# Redesigning a nanobody against a putative Usp family protein

The target was a putative Usp family protein from Mycobacteriales.

Target sequence: MSVILSYVPTVEGRGALAFGFSEAHMRATDLVVIADGNSASADGFEAELQSAREEADAAGVDYRIARNEPGRSHADNLIDASYDSAAELLVLGMRRRSPVGKLLMGSVAQRVLLEAQCPVVGVKPPVAAEV

Starting nanobody, numbered sequentially along the chain: QVQLVESGGGSVQAGGSLRLSCAASGSVSSIGSAGWYRQAPGKQRELVAAIASTGRTNYADFVKGRFTISRDNAKNTVYLQMNSLKPEDTAVYYCKALISTDKNSPDAEYYWGQGTQVTVSS

Structure prediction before any mutation:
């Protein structure tokens, strides 16, 4: 049993980080971070996780970063993890509402919500202050 | 290179017991989450039991109370103790585990074993 965190290097993906670590801590379980694209191989990935990692290390949360398998989409890896890893919860980032008043879900979020074998939570990023 | 090797399968009479083992070999630093899955002929593969690196367990409803998953981190091995076996437990049993190869990195990969046959006669 694990908390699965979908990480993409976008505003919505980053908005889910703290929630994913917090949930693993409260549930006393490990965290599996599934990273999309080149984010898991980029030096900046560890820096973007820094504050969440400090909190996780202090609370003793065990975490691992699973890279996407060659030839499989990010959604495929998330769905597989929800099914094959006995995931307790899958955490993904979601976009804030579009200006035209309609909630738009990306293809990854749509597939995960429909196909995952565990509870899924969508986390919206904090509202950024405008200047 | 990393491999997961299942063992302990075989034939047993209904009501009997078996203990499956899944050993990770090669350059293994640790095992994260791991689980046992089964596939009967003509059926889809299904979760039997899972165990987190913390030791928390989860069981499929159909096997709860009869099977126990456990792990020995010093041996990089995951076990499934199967008691009160029924003919419907007949299947190929697979191990899946998230394996880390470098203790200084959070990077890990999922691996599957090749499967071990369990046959329960009435």
């Amino acid at each position: 049993m694990s908390v699965i965190l979908s990480y993409v290097p976008t505003v919505e993906g980053r908005g889910a980080l703290a929630f994913g670590f917090s949930e693993a801590h409260m549930r006393a379980t490990d965290l599996v971070v599934i990273a999309d694209g080149n984010s898991a191989s980029a030096d900046g990935f560890e820096a973007e996780l820094q504050s969440a990692r400090e909190e996780a290390d202090a609370a003793g949360v065990d975490y691992r970063i699973a890279r996407n398998e060659p030839g499989r989409s990010h959604a495929d890896n998330l769905i597989d993890a929800s099914y094959d890893s006995a995931a307790e919860l899958l955490v993904l980032g979601m976009r804030r509402r579009s200006p035209v008043g309609k909630l738009l879900m990306g293809s990854v979020a749509q597939r995960v919500l429909l196909e995952a074998q565990c509870p899924v939570v969508g986390v919206k990023p904090p509202v950024a202050a405008e200047v | 290179q990393v491999q997961l090797v299942e063992s302990g399968g075989g034939s047993v009479q209904a009501g009997g017991s078996l203990r499956l083992s899944c050993a990770a070999s090669g350059s293994v630093s640790s095992i994260g989450s791991a689980g046992w899955y089964r596939q009967a002929p003509g059926k889809q593969r299904e979760l039997v039991a899972a165990i987190a690196s913390t030791g928390r367990t989860n069981y499929a409803d159909f096997v709860k109370g009869r099977f126990t998953i456990s792990r020995d981190n010093a041996k990089n091995t995951v076990y499934l103790q199967m008691n009160s076996l029924k003919p419907e437990d007949t299947a190929v049993y697979y191990c899946k585990a998230l394996i880390s190869t470098d203790k200084n990195s959070p990077d890990a990969e999922y691996y599957w074993g090749q499967g071990t046959q369990v046959t329960v006669s009435s």

All structures and binding outcomes here were predicted from computer models of the complex, and none was measured.

## Leucine 98 to alanine

The first variant changed the binder's leucine 98 to alanine. In the CDR3 loop, Leu98 had rested against the target's Val32 and Arg64. Swapping in alanine was predicted to leave the nanobody a weaker binder, so the starting design remained the parent sequence.

The variant could not be placed reliably on the target. Alanine was probably too short to cover the nonpolar surface formed by the valine and the arginine's hydrocarbon stem.

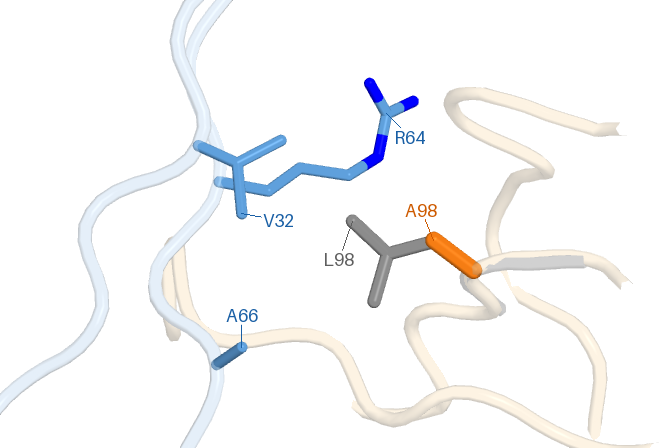
Leucine 98 to alanine, overlaid on the parent pose, with the old side chain gray, the new one orange, and target Val32, Arg64 and Ala66 blue. In every panel, a dashed line is a polar contact in that particular model; the text follows the consensus of the predictions, so the two can differ.

## Threonine 54 to serine and tyrosine 110 to tryptophan

In CDR2, binder Thr54 had touched target Ala28, while Tyr110 in CDR3 lay against target Ser85. Binding was modelled for threonine 54 to serine with tyrosine 110 to tryptophan, and the pair helped. This variant became the parent sequence.

Ser54 only grazed target Met1, and Trp110 settled against target Asp84. Elsewhere, binder Arg56 gained contact with Met1, and binder Pro106 with target Arg53. The broader tryptophan ring may have packed better, but neither replacement was tested alone.

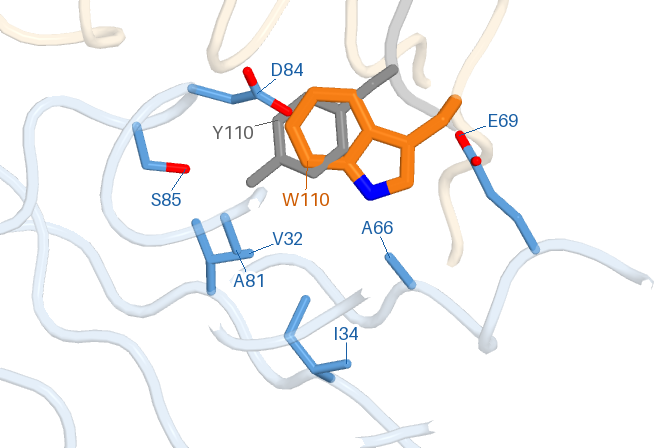
Tyrosine 110 to tryptophan, with target residues including Val32, Asp84 and Ser85.

## Alanine 52 to serine

Binder Ala52, in CDR2, had sat against target Met1. When alanine 52 to serine was introduced, binding was predicted to improve, and the replacement was carried forward.

Ser52 touched the same methionine, so the contacts did not explain the gain. Serine adds a hydroxyl with little bulk, which may have suited the polar backbone at the start of the target chain.

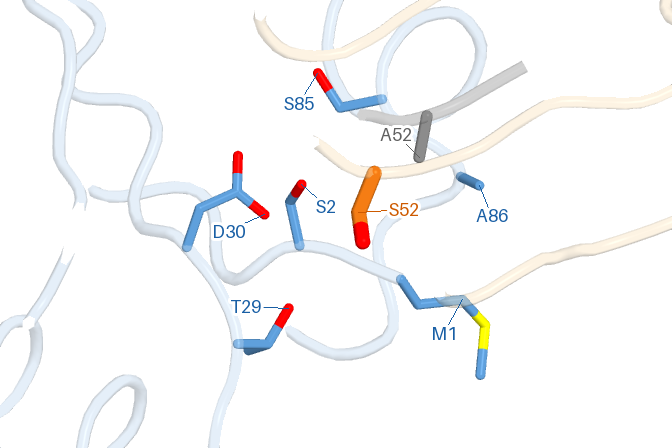
Alanine 52 to serine, with target residues including Met1, Ser2 and Asp30.

## Serine 100 to tyrosine

The binder's Ser100, in CDR3, had formed a hydrogen bond with target Arg64. What serine 100 to tyrosine produced was much weaker predicted binding, and the parent sequence stood.

No dependable model of the complex emerged. Tyrosine also carries a hydroxyl, but at the far end of a rigid ring, so it probably overshot the arginine and crowded its surroundings.

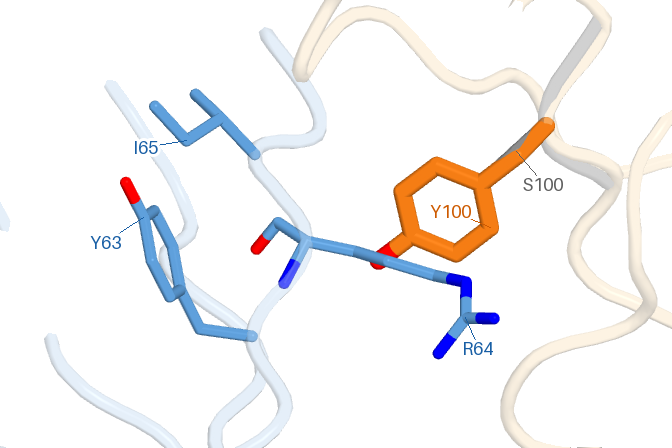
Serine 100 to tyrosine, overlaid on the parent pose beside target Tyr63, Arg64 and Ile65.

## Aspartate 107 to isoleucine

Binder Asp107, in CDR3, had held its negative charge near that of target Glu46. In the aspartate 107 to isoleucine variant, predicted recognition of the target was about equal to that of the parent sequence, which was retained.

Ile107 lay against target Ile65. Binder Leu98 reached target Ala66, while target Arg67 gained a backbone hydrogen bond with binder Ala108 and contact with binder Glu109. However, binder Ser53 lost its hydrogen bond to target Asp62. Gains along one loop may have been offset in another.

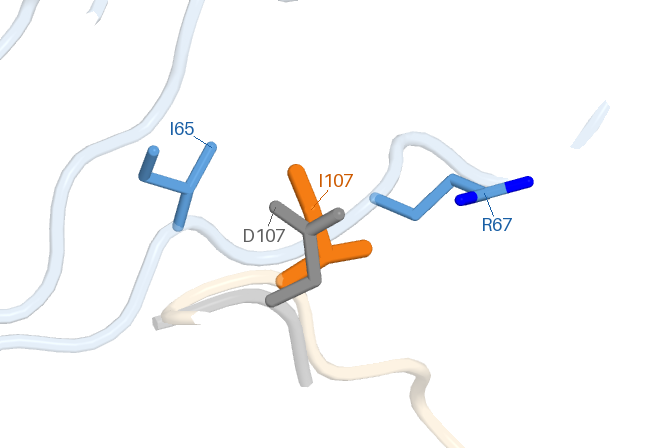
Aspartate 107 to isoleucine, with target Ile65 and Arg67.

## Serine 52 to arginine and leucine 98 to tryptophan

This variant combined serine 52 to arginine with leucine 98 to tryptophan. The binder's serine had contacted target Met1, and its leucine target Val32 and Arg64. Swapping in both was predicted to leave a far weaker binder, and neither was kept.

The modelling found no trustworthy arrangement of the two proteins. Both replacements added bulk where the surfaces already met, so crowding at either site was plausible.

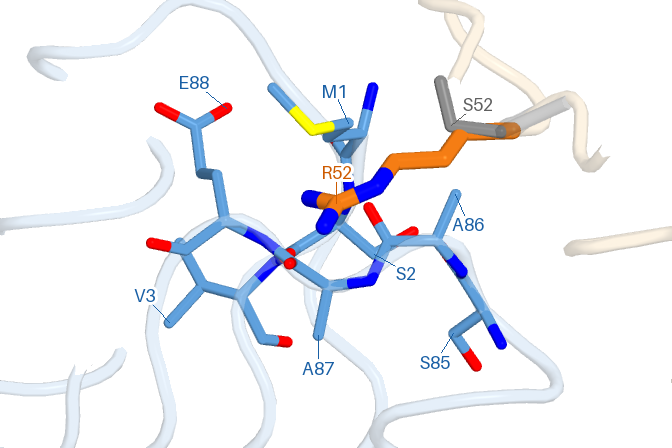
Serine 52 to arginine, overlaid on the parent pose near target Met1, Ser2, Ala86 and Glu88.

## Arginine 56 to phenylalanine and lysine 96 to tyrosine

Binder Arg56, in CDR2, had touched target Met1, hydrogen-bonded to the backbones of Met1 and target Arg27, and formed a salt bridge with target Glu88. Binder Lys96, in CDR3, had lain against target Asp84 in another salt bridge. Binding was computed for arginine 56 to phenylalanine with lysine 96 to tyrosine, which hurt it badly. The parent sequence was unchanged.

The variant's position on the target was uncertain. Neutral aromatic rings cannot pair with acidic residues as positive charges do, a likely cost, though the pair did not show which position mattered.

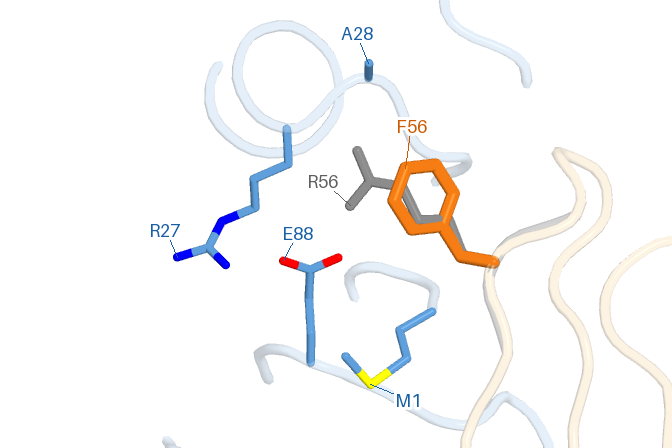
Arginine 56 to phenylalanine, overlaid on the parent pose with target Met1, Arg27, Ala28 and Glu88.

## Glycine 55 to serine and arginine 56 to glycine

In the binder's CDR2, Gly55 had made no lasting contact, whereas Arg56 engaged target Met1, Arg27 and Glu88. When glycine 55 to serine and arginine 56 to glycine were introduced, predicted binding improved greatly, giving a new parent sequence.

Ser55 had no consistent partner, and Gly56 merely brushed target Met1 and Ala86. Binder Ser52 gained a hydrogen bond to the Met1 backbone, while framework Tyr37 lost one to the backbone of target Asp84. Removing the long side chain and shifting the flexible glycine may have let the loop settle better, although the two effects were not separated. The arginine's salt bridge was evidently dispensable in this setting.

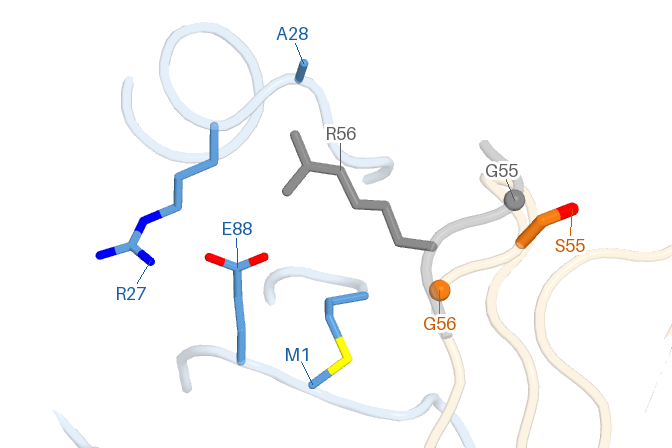
Arginine 56 to glycine and glycine 55 to serine, with target Met1, Arg27, Ala28 and Glu88.

## Serine 52 to arginine and serine 53 to asparagine

Binder Ser52 had touched target Met1 and bonded to its backbone, and its CDR2 neighbor Ser53 had hydrogen-bonded to target Asp30 and Asp62. What serine 52 to arginine and serine 53 to asparagine produced together was far weaker computed binding, so both serines stayed.

No convincing bound structure was obtained. Arginine at position 52 had now appeared in two poor variants, suggesting limited room there, but each included another replacement.

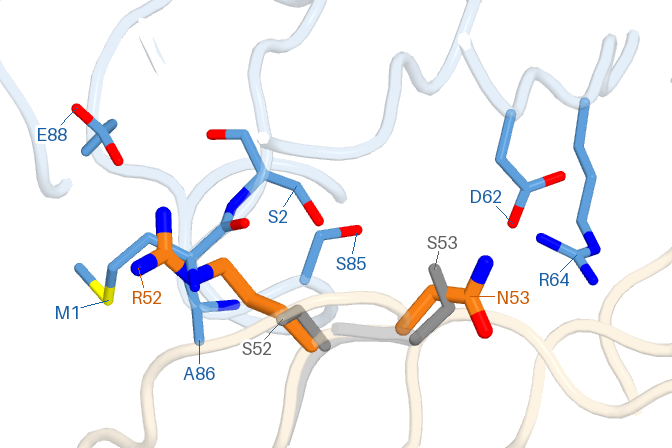
Serine 52 to arginine and serine 53 to asparagine, overlaid on the parent pose near target Met1, Asp62 and Arg64.

## Lysine 96 to asparagine and proline 106 to phenylalanine

Binder Lys96 had paired with target Asp84. Further along CDR3, Pro106 had nestled against target Tyr63 and Ile65, sharing a backbone hydrogen bond with the latter. In the variant with lysine 96 to asparagine and proline 106 to phenylalanine, predicted recognition was much poorer than in the parent sequence, which was kept.

The new contacts could not be assigned with confidence. Asparagine lacks lysine's reach and charge, and phenylalanine might have disturbed the loop, so either could have been responsible.

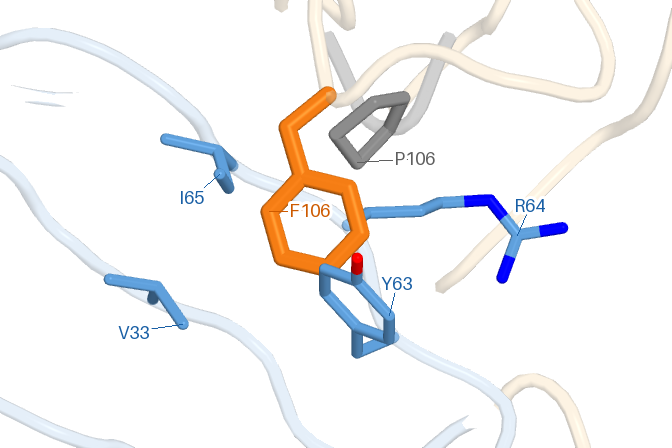
Proline 106 to phenylalanine, overlaid on the parent pose with target Val33, Tyr63, Arg64 and Ile65.

## Glycine 56 to glutamate and lysine 96 to tyrosine

Glycine 56 to glutamate altered a binder residue that had only skimmed target Met1 and Ala86, while lysine 96 to tyrosine altered the partner of target Asp84. Swapping in the pair was expected to leave a much weaker binder, and it was set aside.

The model gave no reliable binding geometry. Loss of the lysine's salt bridge was again a suspect, though target Glu88 might also have repelled the new glutamate.

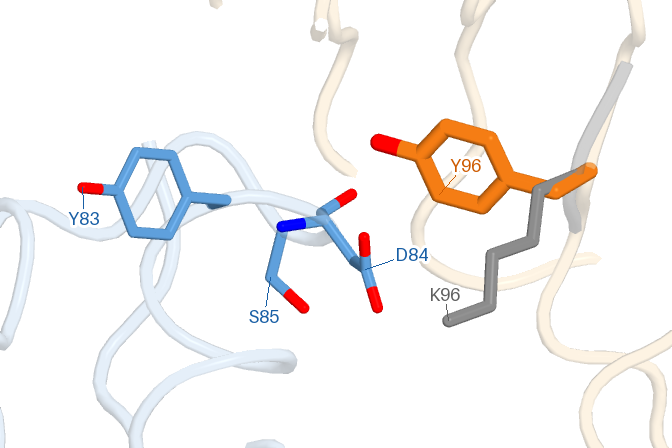
Lysine 96 to tyrosine, overlaid on the parent pose beside target Tyr83, Asp84 and Ser85.

## Asparagine 58 to arginine

Binder Asn58, in CDR2, had leaned on target Ala86. Binding was modelled for asparagine 58 to arginine, which hurt it severely, so asparagine remained.

The nanobody no longer took up a well-defined position. A long, charged side chain probably fitted poorly against the small, nonpolar alanine.

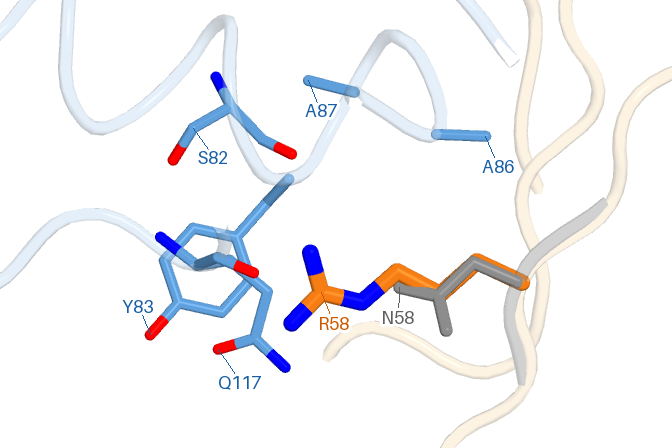
Asparagine 58 to arginine, overlaid on the parent pose near target Tyr83, Ala86 and Gln117.

## Serine 53 to glycine

The binder's Ser53 had hydrogen-bonded to target Asp30 and Asp62. When serine 53 to glycine was introduced, predicted binding stayed about the same, and the parent sequence was not replaced.

Gly53 bonded to Asp30 through its backbone, as did binder Ser54, which also touched target Thr29. Binder Ser52 gained contact with target Ser2. These neighboring contacts may have compensated for the missing hydroxyl.

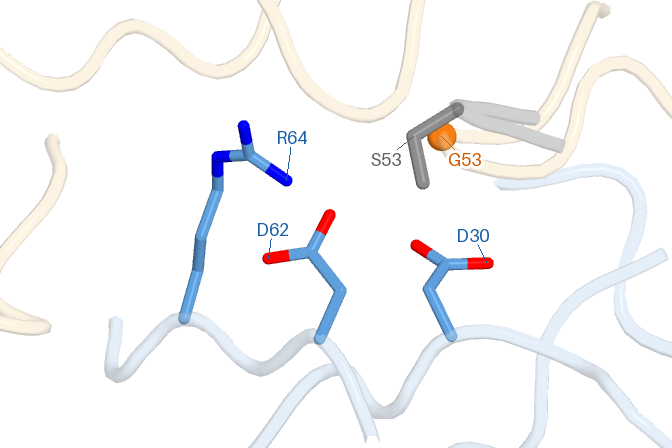
Serine 53 to glycine, with target Asp30, Asp62 and Arg64.

## Isoleucine 31 to leucine and proline 106 to alanine

Binder Ile31, in CDR1, had made only glancing contact with target Arg64, while Pro106 lay against target Tyr63 and Ile65. Isoleucine 31 to leucine with proline 106 to alanine produced essentially unaltered predicted binding, and the pair was not adopted.

Leu31 remained at the fringe of Arg64. Ala106 preserved the proline's contacts, including the backbone hydrogen bond to Ile65, suggesting that the main chain mattered more here than the ring.

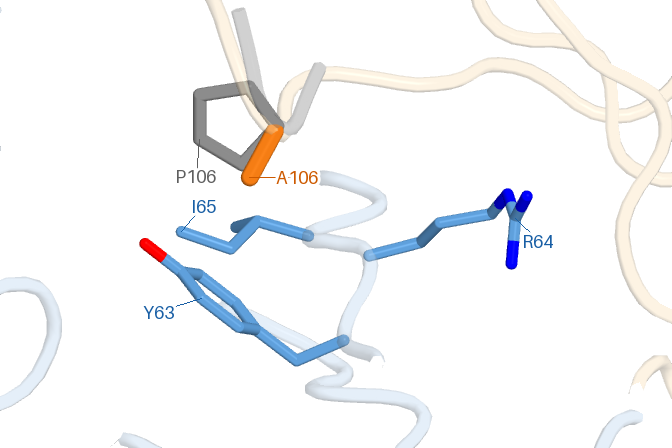
Proline 106 to alanine, with target Tyr63, Arg64 and Ile65.

## Serine 52 to aspartate and lysine 96 to valine

Binder Ser52 had bonded to the backbone of target Met1, and binder Lys96 had formed its salt bridge with target Asp84. In the variant with serine 52 to aspartate and lysine 96 to valine, predicted recognition was far poorer than in the parent sequence, and both replacements were dropped.

The complex could not be modelled with any certainty. Removing a positive charge and adding a negative one probably suited this aspartate-bearing surface poorly, though the share of each was unknown.

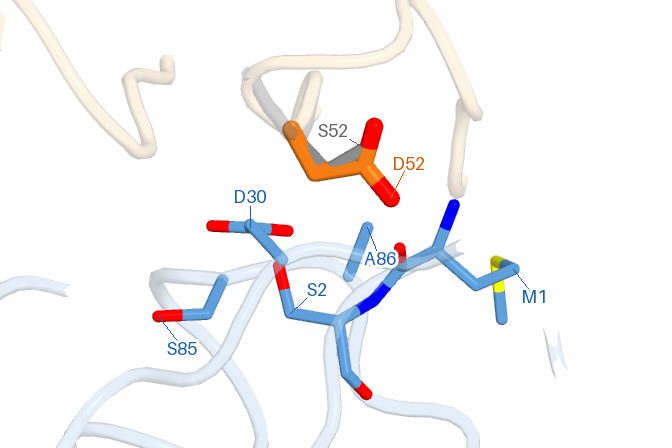
Serine 52 to aspartate, overlaid on the parent pose near target Met1, Ser2 and Asp30.

## The resulting design and what the target favored

The best design overall was the one from the glycine 55 to serine and arginine 56 to glycine variant: QVQLVESGGGSVQAGGSLRLSCAASGSVSSIGSAGWYRQAPGKQRELVAAISSSSGTNYADFVKGRFTISRDNAKNTVYLQMNSLKPEDTAVYYCKALISTDKNSPDAEWYWGQGTQVTVSS

It also carried alanine 52 to serine, threonine 54 to serine and tyrosine 110 to tryptophan. It was predicted to bind far better than the starting nanobody, with a confidently modelled interface.

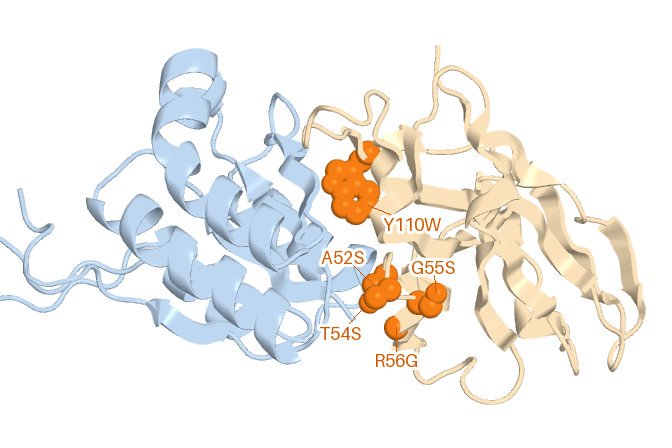
The whole final complex, with the target pale blue, the binder pale orange, and side chains that differ from the start as orange spheres.

In the binder's CDR2, the predictions favored small residues facing target Met1, Asp30 and Asp62: serines at 52 through 55, followed by glycine at 56. Only the benefit of Ser52 was isolated, and glycine served about equally at 53. Against target Ala86, they strongly preferred asparagine to arginine at 58.

In CDR3, they favored a medium-sized hydrophobic leucine at 98 against target Val32 and Arg64, and a small hydrogen-bonding serine at 100. The backbones of binder residues 106 and 108 held target Ile65, with proline or alanine tolerated at 106 and aspartate or isoleucine at 107. Target Asp84 was met by binder Tyr37, the aromatic Trp110 and the positive Lys96. Every variant lacking that lysine fared far worse, although each carried a second replacement.

The predictions argued most directly against alanine at 98, tyrosine at 100 and arginine at 58. On the less certain evidence of paired replacements, they also favored keeping the positive charge at 96 and avoiding bulky or charged side chains at 52.